# Mutating a minibinder against a bacterial uracil-DNA glycosylase-like domain

The surface covered by this 65-residue minibinder was built mostly from loops, with tryptophan and isoleucine side chains lying among polar and charged groups. It belonged to a bacterial uracil-DNA glycosylase-like domain-containing protein.

Target sequence: MIEEFSKNIPSTLLRKSGSVFYSGRDAFSNKADLYILGINPGGDPDEQASETIAWHTKKVLQNEPDNWSAYRDESWKDSVPGTWSMQPRVLHLFNKLGYQAGKVPASNVIFQRSRRESNIKHELRQLADECWPFHQAILEELEPKAILCFGNTAGDIVRKIVGANKQIDEFIETNNRRWRSRAYQGSSGIKVIVPTHPSIADWTASDTDPTAMIKRVLSA

Starting binder sequence: MRFDPEDVESMDDLKRLARSLGKSEDREQYRELAKAAGFTKPQDFRNYLRLEVGFSEERLDRIER

Folding the sequences together gives this model.
């Protein structure tokens, strides 16, 4: 099944620096409660020019265990696997929901690694539209209850694409910055959950933890 | 720093102020902005600048020198 999804990766992107799968075979083999999307792969596209979408896809499909998860099993910035920045925060969410990391399908809206000196909204949506047939196939086959988007950039794109325009829940941080995590629903019933980005907000701390709101939305 | 820390009350304020400092090499101003905005981990603020404001890794490296 994961191999069939990989055929929906646009061939024009395969040689670009980036990544598609943030979960292994098991996560894409069954119906899922949650599909997780960041905006695009982190890192430096020049320093990681050889880490192309084709290369990364082959690595996940051929070399990683079936229950692999980038959030649990991958070393980021030479850290112990699962301990860098957002990794423990995403794992905290999975623990609160009772999910195994290797069974949660995860990707990014846009597959290519990028340099962003500015936020050109038209450019981001165009790149997202190019990748969307892949995500559409995931939604059709795995039928998740919700798409969870890390942060507003990913969330605004995704909820517009799927028509999730009605806010149905929110969490407001109890710190000085008062960031809002929001959930939306479309007329089709699809839910889009947009928490603060876990590389920016510490989901393991009570004043910044959106997991209660996420759990409410999944249970409604 | 050319702002009152108590005036950082929204994401729009934070983003506007971060962009106004974009070419600055004054790391203390960036640290003061992060503190005023309630960031306690420097990596979280770096990630905010990259993901929400749109700074490149090269610009972030220059800011943090």
């Amino acid at each position: 099944m994961i191999e069939e999804f990989s055929k929906n990766i646009p061939s024009t992107l395969l040689r670009k620096s980036g990544s598609v799968f943030y979960s292994g075979r098991d996560a894409f083999s069954n119906k899922a409660d949650l599909y997780i999307l960041g905006i695009n792969p982190g890192g430096d596209p020049d320093e990681q020019a050889s880490e192309t979408i084709a290369w990364h896809t082959k690595k996940v499909l051929q070399n990683e265990p079936d229950n692999w998860s980038a959030y649990r099993d991958e070393s980021w910035k030479d850290s112990v696997p699962g301990t860098w920045s957002m990794q423990p925060r995403v794992l905290h969410l999975f623990n609160k929901l009772g999910y195994q990391a290797g069974k949660v399908p995860a990707s990014n809206v846009i597959f290519q690694r990028s340099r962003r000196e500015s936020n050109i909204k038209h450019e981001l949506r165009q790149l997202a539209d190019e990748c969307w047939p892949f995500h559409q196939a995931i939604l059709e086959e795995l039928e998740p209850k919700a798409i969870l988007c890390f942060g507003n950039t990913a969330g605004d794109i995704v909820r517009k694409i799927v028509g999730a325009n009605k806010q149905i829940d929110e969490f407001i941080e109890t710190n000085n910055r008062r960031w809002r995590s929001r959930a939306y629903q479309g007329s089709s019933g699809i839910k889009v959950i947009v928490p603060t980005h876990p590389s920016i907000a510490d989901w393991t701390a009570s004043d910044t933890d959106p997991t209660a709101m996420i759990k409410r939305v999944l249970s409604a | 720093m050319r702002f009152d820390p108590e005036d950082v009350e929204s994401m729009d304020d934070l983003k506007r102020l971060a962009r106004s400092l974009g070419k600055s090499e004054d790391r203390e101003q960036y640290r003061e902005l992060a503190k005023a905005a309630g960031f306690t981990k420097p990596q979280d603020f770096r990630n905010y600048l990259r993901l929400e404001v749109g700074f490149s890794e090269e610009r972030l490296d220059r800011i943090e020198r």

All structures and binding outcomes described here were computed, and none was measured. Each round made one mutation in the template, meaning the best design up to that point, and compared the variant with it. The starting binder met the target mainly through helix 3, with further contacts from helix 1 and the loops.

## Round 1: M11I

Binder M11, in helix 1, rested against target W179 and was replaced by isoleucine. The modelled interaction stayed about the same, and methionine was retained. I11 also lay against W179, suggesting that either hydrophobic shape could supply this contact.

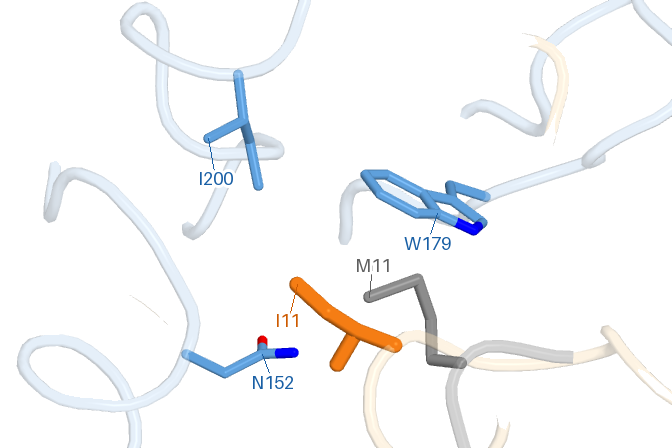
M11I is shown near target N152, W179 and I200, with the old side chain gray, the new one orange and target residues blue. Dashes in these pictures mark polar contacts in a single prediction; the text counts only contacts that most of the models share.

## Round 2: V53Y

Tyrosine replaced binder V53, a helix 3 residue with no consistent target contact. The modelled interaction became weaker, so valine stayed. The variant could not be placed on the target with confidence, leaving no contacts to interpret. The large ring may have disturbed the binder's own packing or its approach to the target.

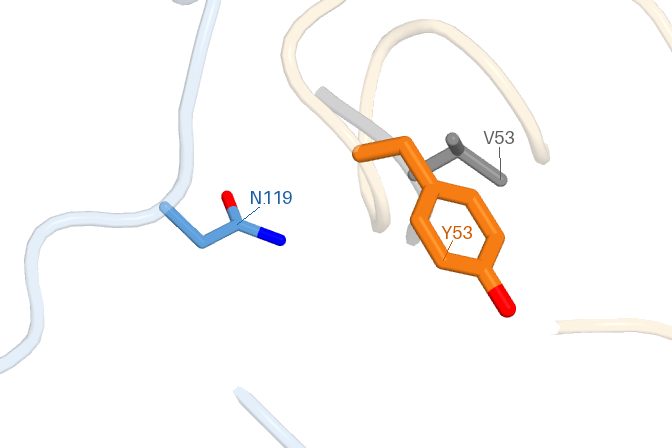
The V53Y variant is laid onto the earlier design's pose, near target N119.

## Round 3: Y48F

In helix 3, binder Y48 lay against target W179 and I200. Changing it to phenylalanine strengthened the modelled interaction, and the variant became the template. F48 kept the W179 contact, although the one with I200 dropped away in this model. These nonpolar surroundings probably favored a ring without a hydroxyl, a group that is costly to remove from water unless it finds a hydrogen-bond partner.

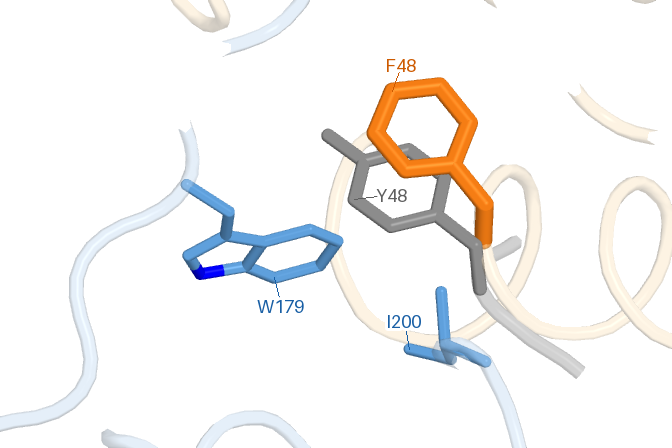
Y48F is shown with target W179 and I200.

## Round 4: E58Q

Binder E58, in helix 4, had no lasting target partner when it was mutated to glutamine. There was little change in the modelled interaction, and the template stood. Q58 only grazed target R115, so the charge here seemed to matter little.

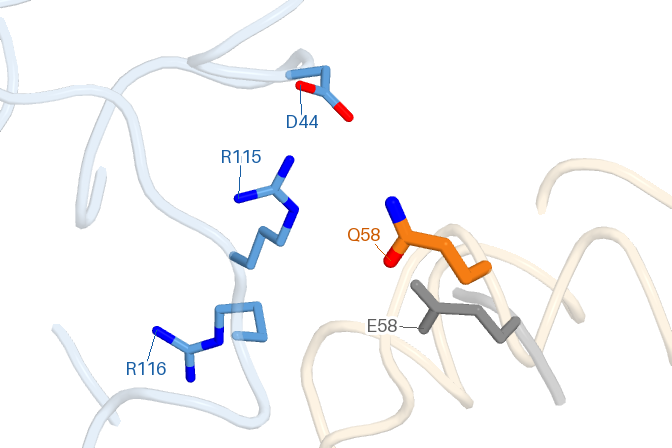
E58Q appears with the target's D44, R115 and R116.

## Round 5: M11E

Glutamate was substituted for binder M11, which in this template touched target W179 and shared a backbone-to-backbone hydrogen bond with target R177. The modelled interaction held level, and the mutation was set aside.

The binder shifted on the target, and E11 hydrogen-bonded to target N152. Binder L14 reached target W179, while binder E52 bonded to the backbone of target N152 and T153. These gains may have offset the loss of methionine's contacts.

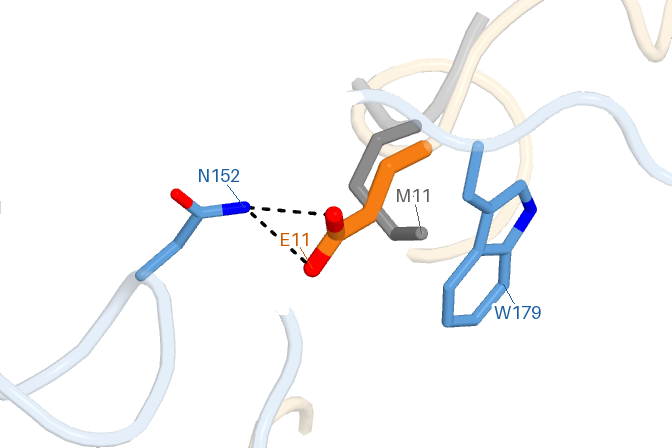
M11E is shown near target N152 and W179, with the old binder laid onto the new pose.

## Round 6: F55Q

Binder F55, a loop residue that just brushed target E117, became glutamine. The modelled interaction was essentially unchanged, so phenylalanine remained. Q55 found no steady partner, consistent with a peripheral position. Elsewhere, binder L14 met target W179 without evident benefit.

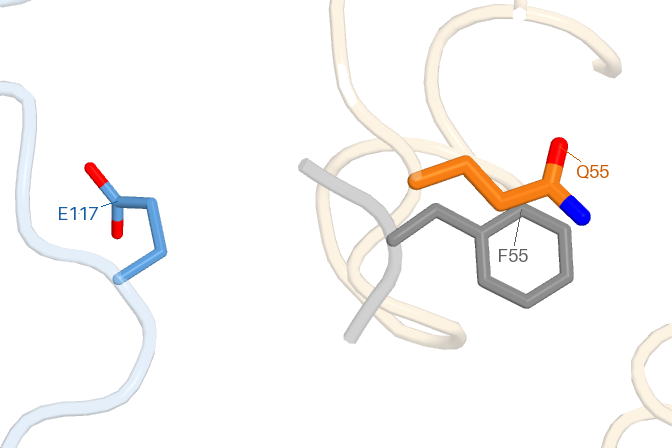
F55Q is shown beside target E117.

## Round 7: E9R

Arginine replaced binder E9, a loop residue in only faint contact with target N176 and R178. The modelled interaction grew stronger, and the template now carried E9R+Y48F.

R9 hydrogen-bonded to the backbone of target N176 and lay against target R177. Binder L14 also gained contact with target W179, and the backbone of binder A37 bonded to R177. Arginine's reach and hydrogen-bond donors probably suited this target loop, despite the loop's own positive charges.

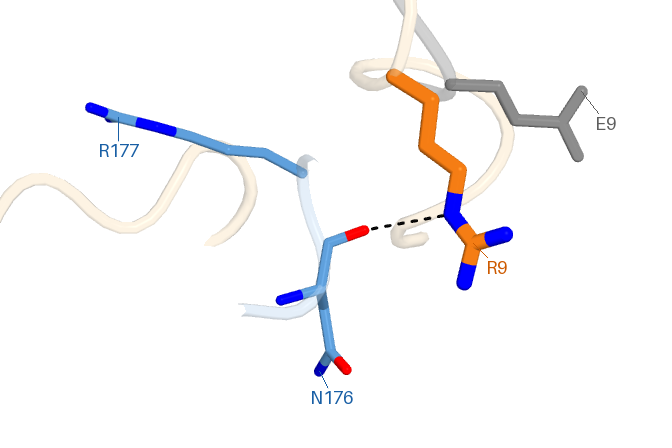
E9R is shown with target N176 and R177, with the old binder laid onto the new pose.

## Round 8: K41M

Binder K41, in a loop, formed a salt bridge with target D202 while sitting near the like charge of target R89. Methionine in its place left the modelled interaction much as it was and was not adopted. M41 scarcely reached R89, and binder R50 came near the positive target R116. Losing an attraction and a repulsion together at position 41 may have roughly cancelled out.

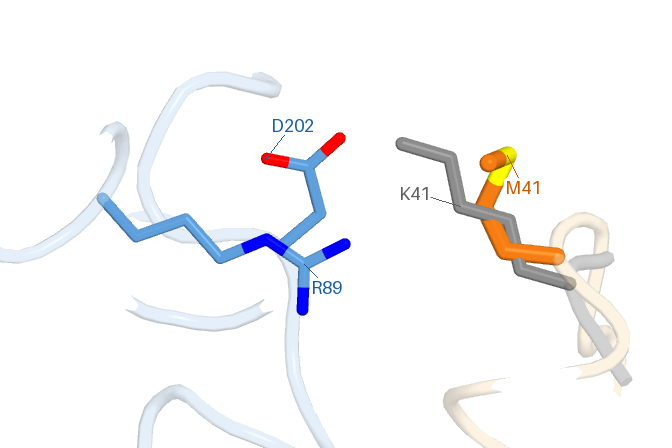
K41M is shown with target R89 and D202.

## Round 9: D44E

Binder D44, in helix 3, made a salt bridge with target R89 and touched target I200. Lengthening it to glutamate gave a stronger modelled interaction and a new template, E9R+D44E+Y48F.

E44 kept both contacts, but others changed. Binder E52 met target G151 and hydrogen-bonded to the backbone of target N152, and the backbone of binder L51 bonded to target T153. Binder A37, Q43 and N47 lost their contacts with target R177, W84 and S85, respectively. The extra methylene may have let helix 3 settle more favorably while preserving the salt bridge.

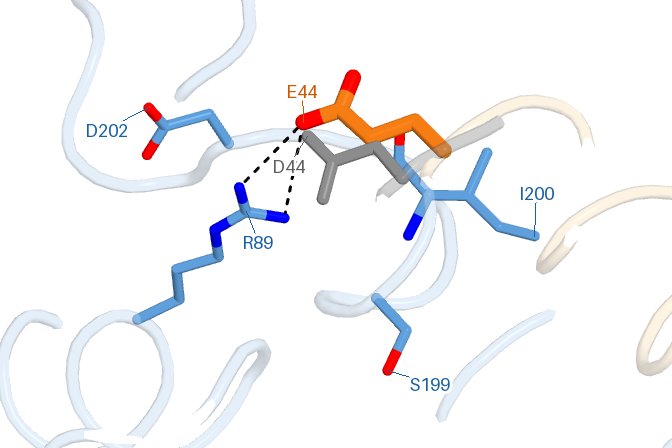
D44E is shown with target R89, S199, I200 and D202.

## Round 10: L51F

Phenylalanine replaced binder L51 in helix 3, whose side chain rested on target H197 and I200 and whose backbone bonded to target T153. The modelled interaction weakened, and leucine was kept.

Of those partners, F51 retained only H197. The backbone of binder E52 now bonded to T153, and binder S56 moved its packing from target E117 to R116. The site probably fitted leucine's branched aliphatic shape better than a flat ring.

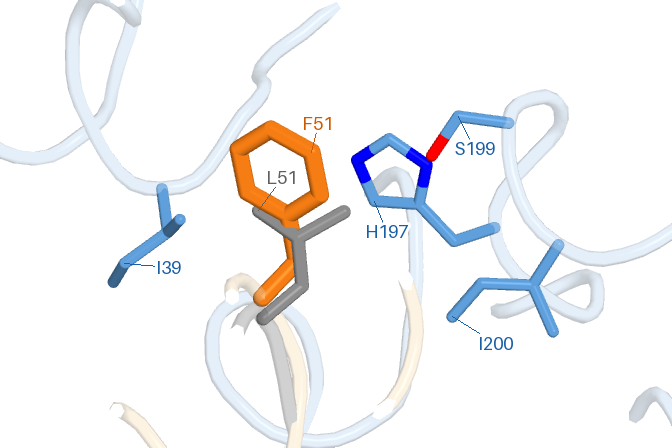
L51F is shown among target I39, H197, S199 and I200.

## Round 11: E58R

Binder E58, which by now formed a salt bridge with target R115, was changed to arginine. Reversing the charge made no appreciable difference to the modelled interaction, and the template was unaltered. R58 lost the bridge and lay near the like charge of target R116, which binder S56 also touched. The bridge apparently contributed little, as is common for charge pairs exposed to water.

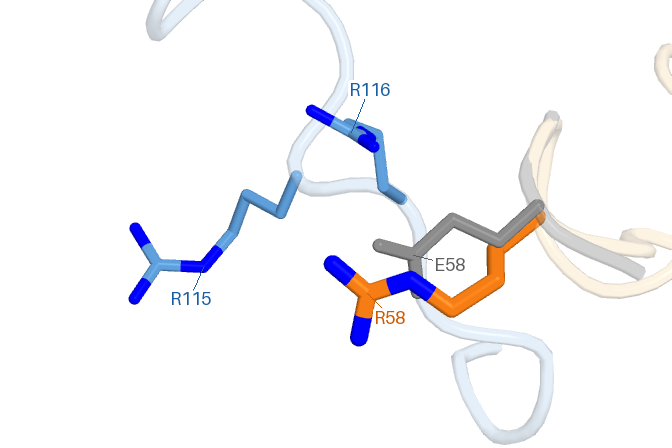
E58R is shown with target R115 and R116.

## Round 12: E52Y

Binder E52, in helix 3, lay against target G151 and N152 and hydrogen-bonded to the backbone of N152 and T153, as well as the T153 side chain. With tyrosine there, the modelled interaction became far weaker, and the variant was dropped.

Y52 touched target G151, N152, H197 and I200 and bonded to the H197 backbone, but glutamate's hydrogen bonds were gone. Binder F39 and L51 also lost target I200, and binder F48 lost target W179. Backbone NH groups near the start of a helix, as here, often welcome a carboxylate, and a bulky phenol was probably a poor substitute.

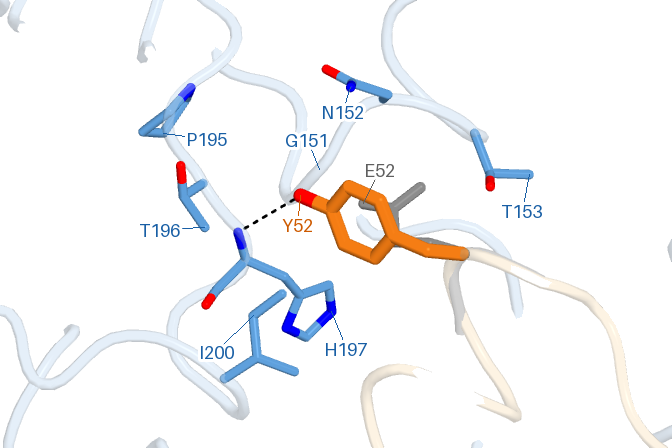
E52Y is shown with target residues including G151, N152, T153, H197 and I200.

## Round 13: L51Q

Binder L51, in contact with target T153, H197 and I200, was mutated to glutamine. A weaker modelled interaction resulted, so leucine stayed. Q51 preserved the backbone bond to T153 and the contact with H197 but, like phenylalanine, lost I200. Both results suggested a preference for a moderately sized aliphatic side chain.

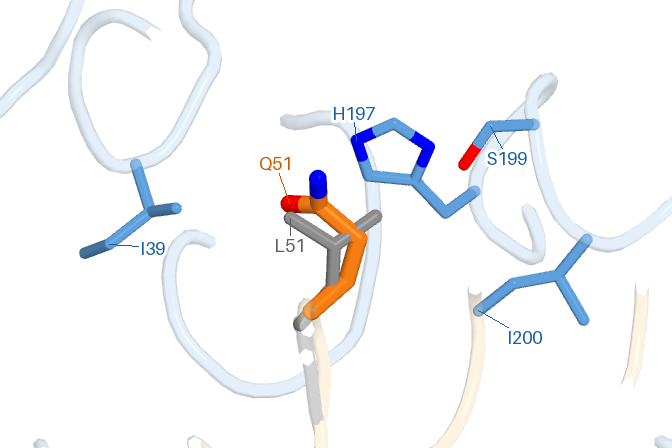
L51Q is shown among target I39, H197, S199 and I200.

## Round 14: E44Y

Tyrosine took the place of binder E44, which paired with target R89 and touched target I200. This made the modelled interaction weaker, and glutamate was retained.

Y44 contacted both residues, but offered R89 a hydrogen bond instead of a salt bridge. Binder K41 was no longer close to R89, while binder R19 approached the like charge of target K121. Losing the negative charge at position 44 was the likeliest cost, though added bulk may have contributed.

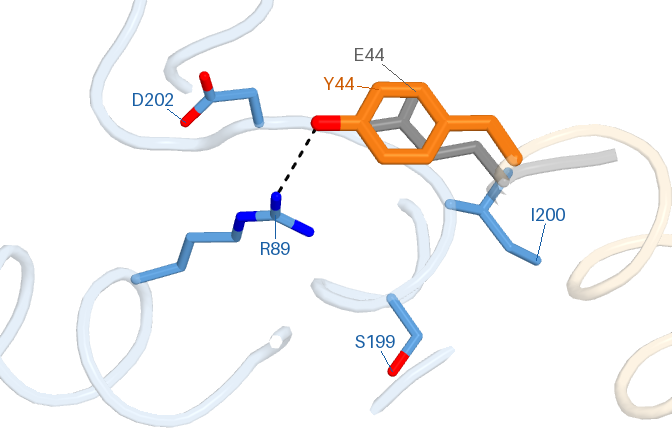
E44Y is shown with target R89, S199, I200 and D202.

## Round 15: L14A

Binder L14, in helix 1, leaned on target W179 and was shortened to alanine. The modelled interaction got stronger, and L14A joined the template. A14 made only glancing contact with W179, and binder L51 lost its packing against target I200. These contacts did not explain the gain, although relief of crowding near W179 was one possibility. The result also cautioned against blaming the earlier outcomes at position 51 on the I200 contact alone.

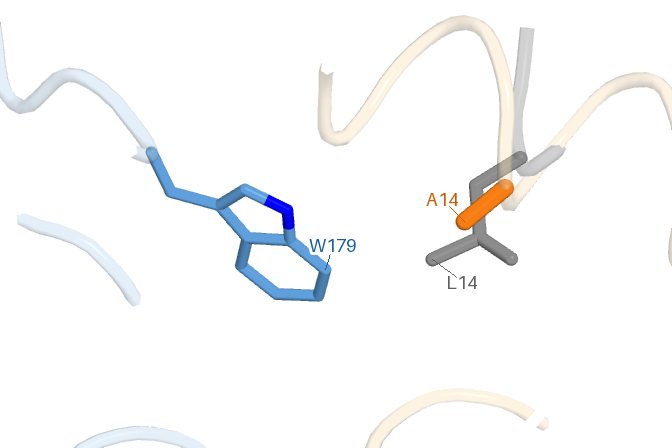
L14A is shown beside target W179.

## Round 16: E52Y

In the template carrying A14, binder E52 had the same contacts with target G151, N152 and T153, and it was again replaced by tyrosine. The modelled interaction weakened sharply, so glutamate remained. Y52 touched the same target residues as in round 12 and bonded to the backbones of N152 and H197. No packing was lost elsewhere this time, which pointed to the missing carboxylate and its bonds to T153 as the likely shared cause.

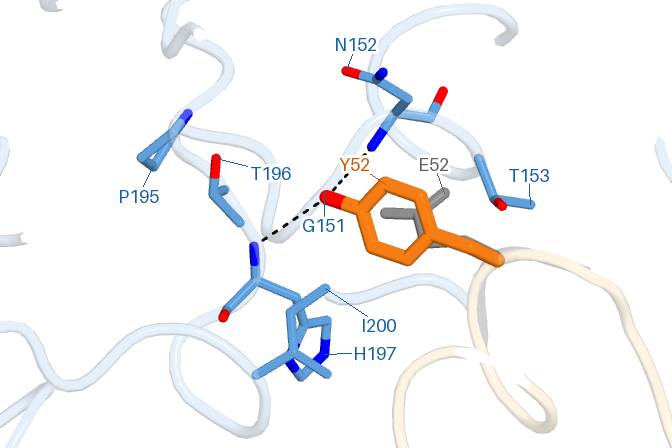
E52Y appears with target residues including G151, N152, T153, H197 and I200.

## Round 17: N47Y

Binder N47, in helix 3, touched target S199 and hydrogen-bonded to its backbone. Mutation to tyrosine left the modelled interaction about as strong as before and was not carried forward. Y47 still lay against S199 but lacked the hydrogen bond. A new bond from binder R50 to the backbone of target S114 may have compensated.

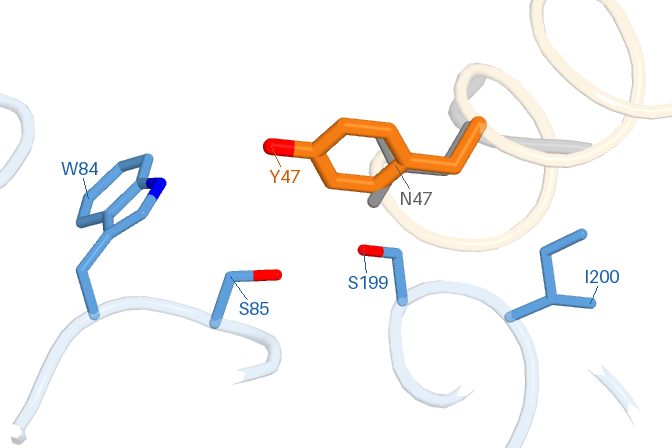
N47Y is shown with target W84, S85, S199 and I200.

## The final template: E9R+L14A+D44E+Y48F

The best design of the series carried E9R+L14A+D44E+Y48F. Its modelled interaction was far stronger than that of the starting binder, and its interface was predicted with confidence.

Final binder sequence: MRFDPEDVRSMDDAKRLARSLGKSEDREQYRELAKAAGFTKPQEFRNFLRLEVGFSEERLDRIER

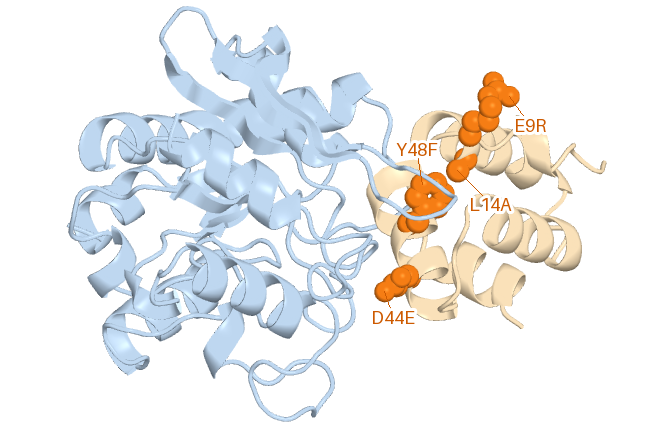
The whole final complex is shown with the target pale blue, the binder pale orange and the side chains that differ from the start as orange spheres.

## What the predictions favored at this target

The predictions favored a helix 3 that combined acidic anchors with nonpolar packing. Binder position 52 called for glutamate to hydrogen-bond with target N152 and T153. At binder position 44, facing target R89, glutamate outranked both the shorter aspartate and the uncharged tyrosine.

Target W179 and I200 were covered by binder F48, which was preferred to tyrosine, and by binder F39, which was never varied. Leucine suited binder position 51, against target H197. Outside helix 3, the models favored a small residue at binder position 14 and arginine at position 9, although neither was among the final design's main contacts. Binder positions 11, 41, 47, 55 and 58 tolerated the substitutions tried, even when a salt bridge was lost.

The binder changes to avoid, by these predictions, were tyrosine at 44 or 53, phenylalanine or glutamine at 51 and, above all, tyrosine at 52, where wider contact did not make up for glutamate's hydrogen bonds.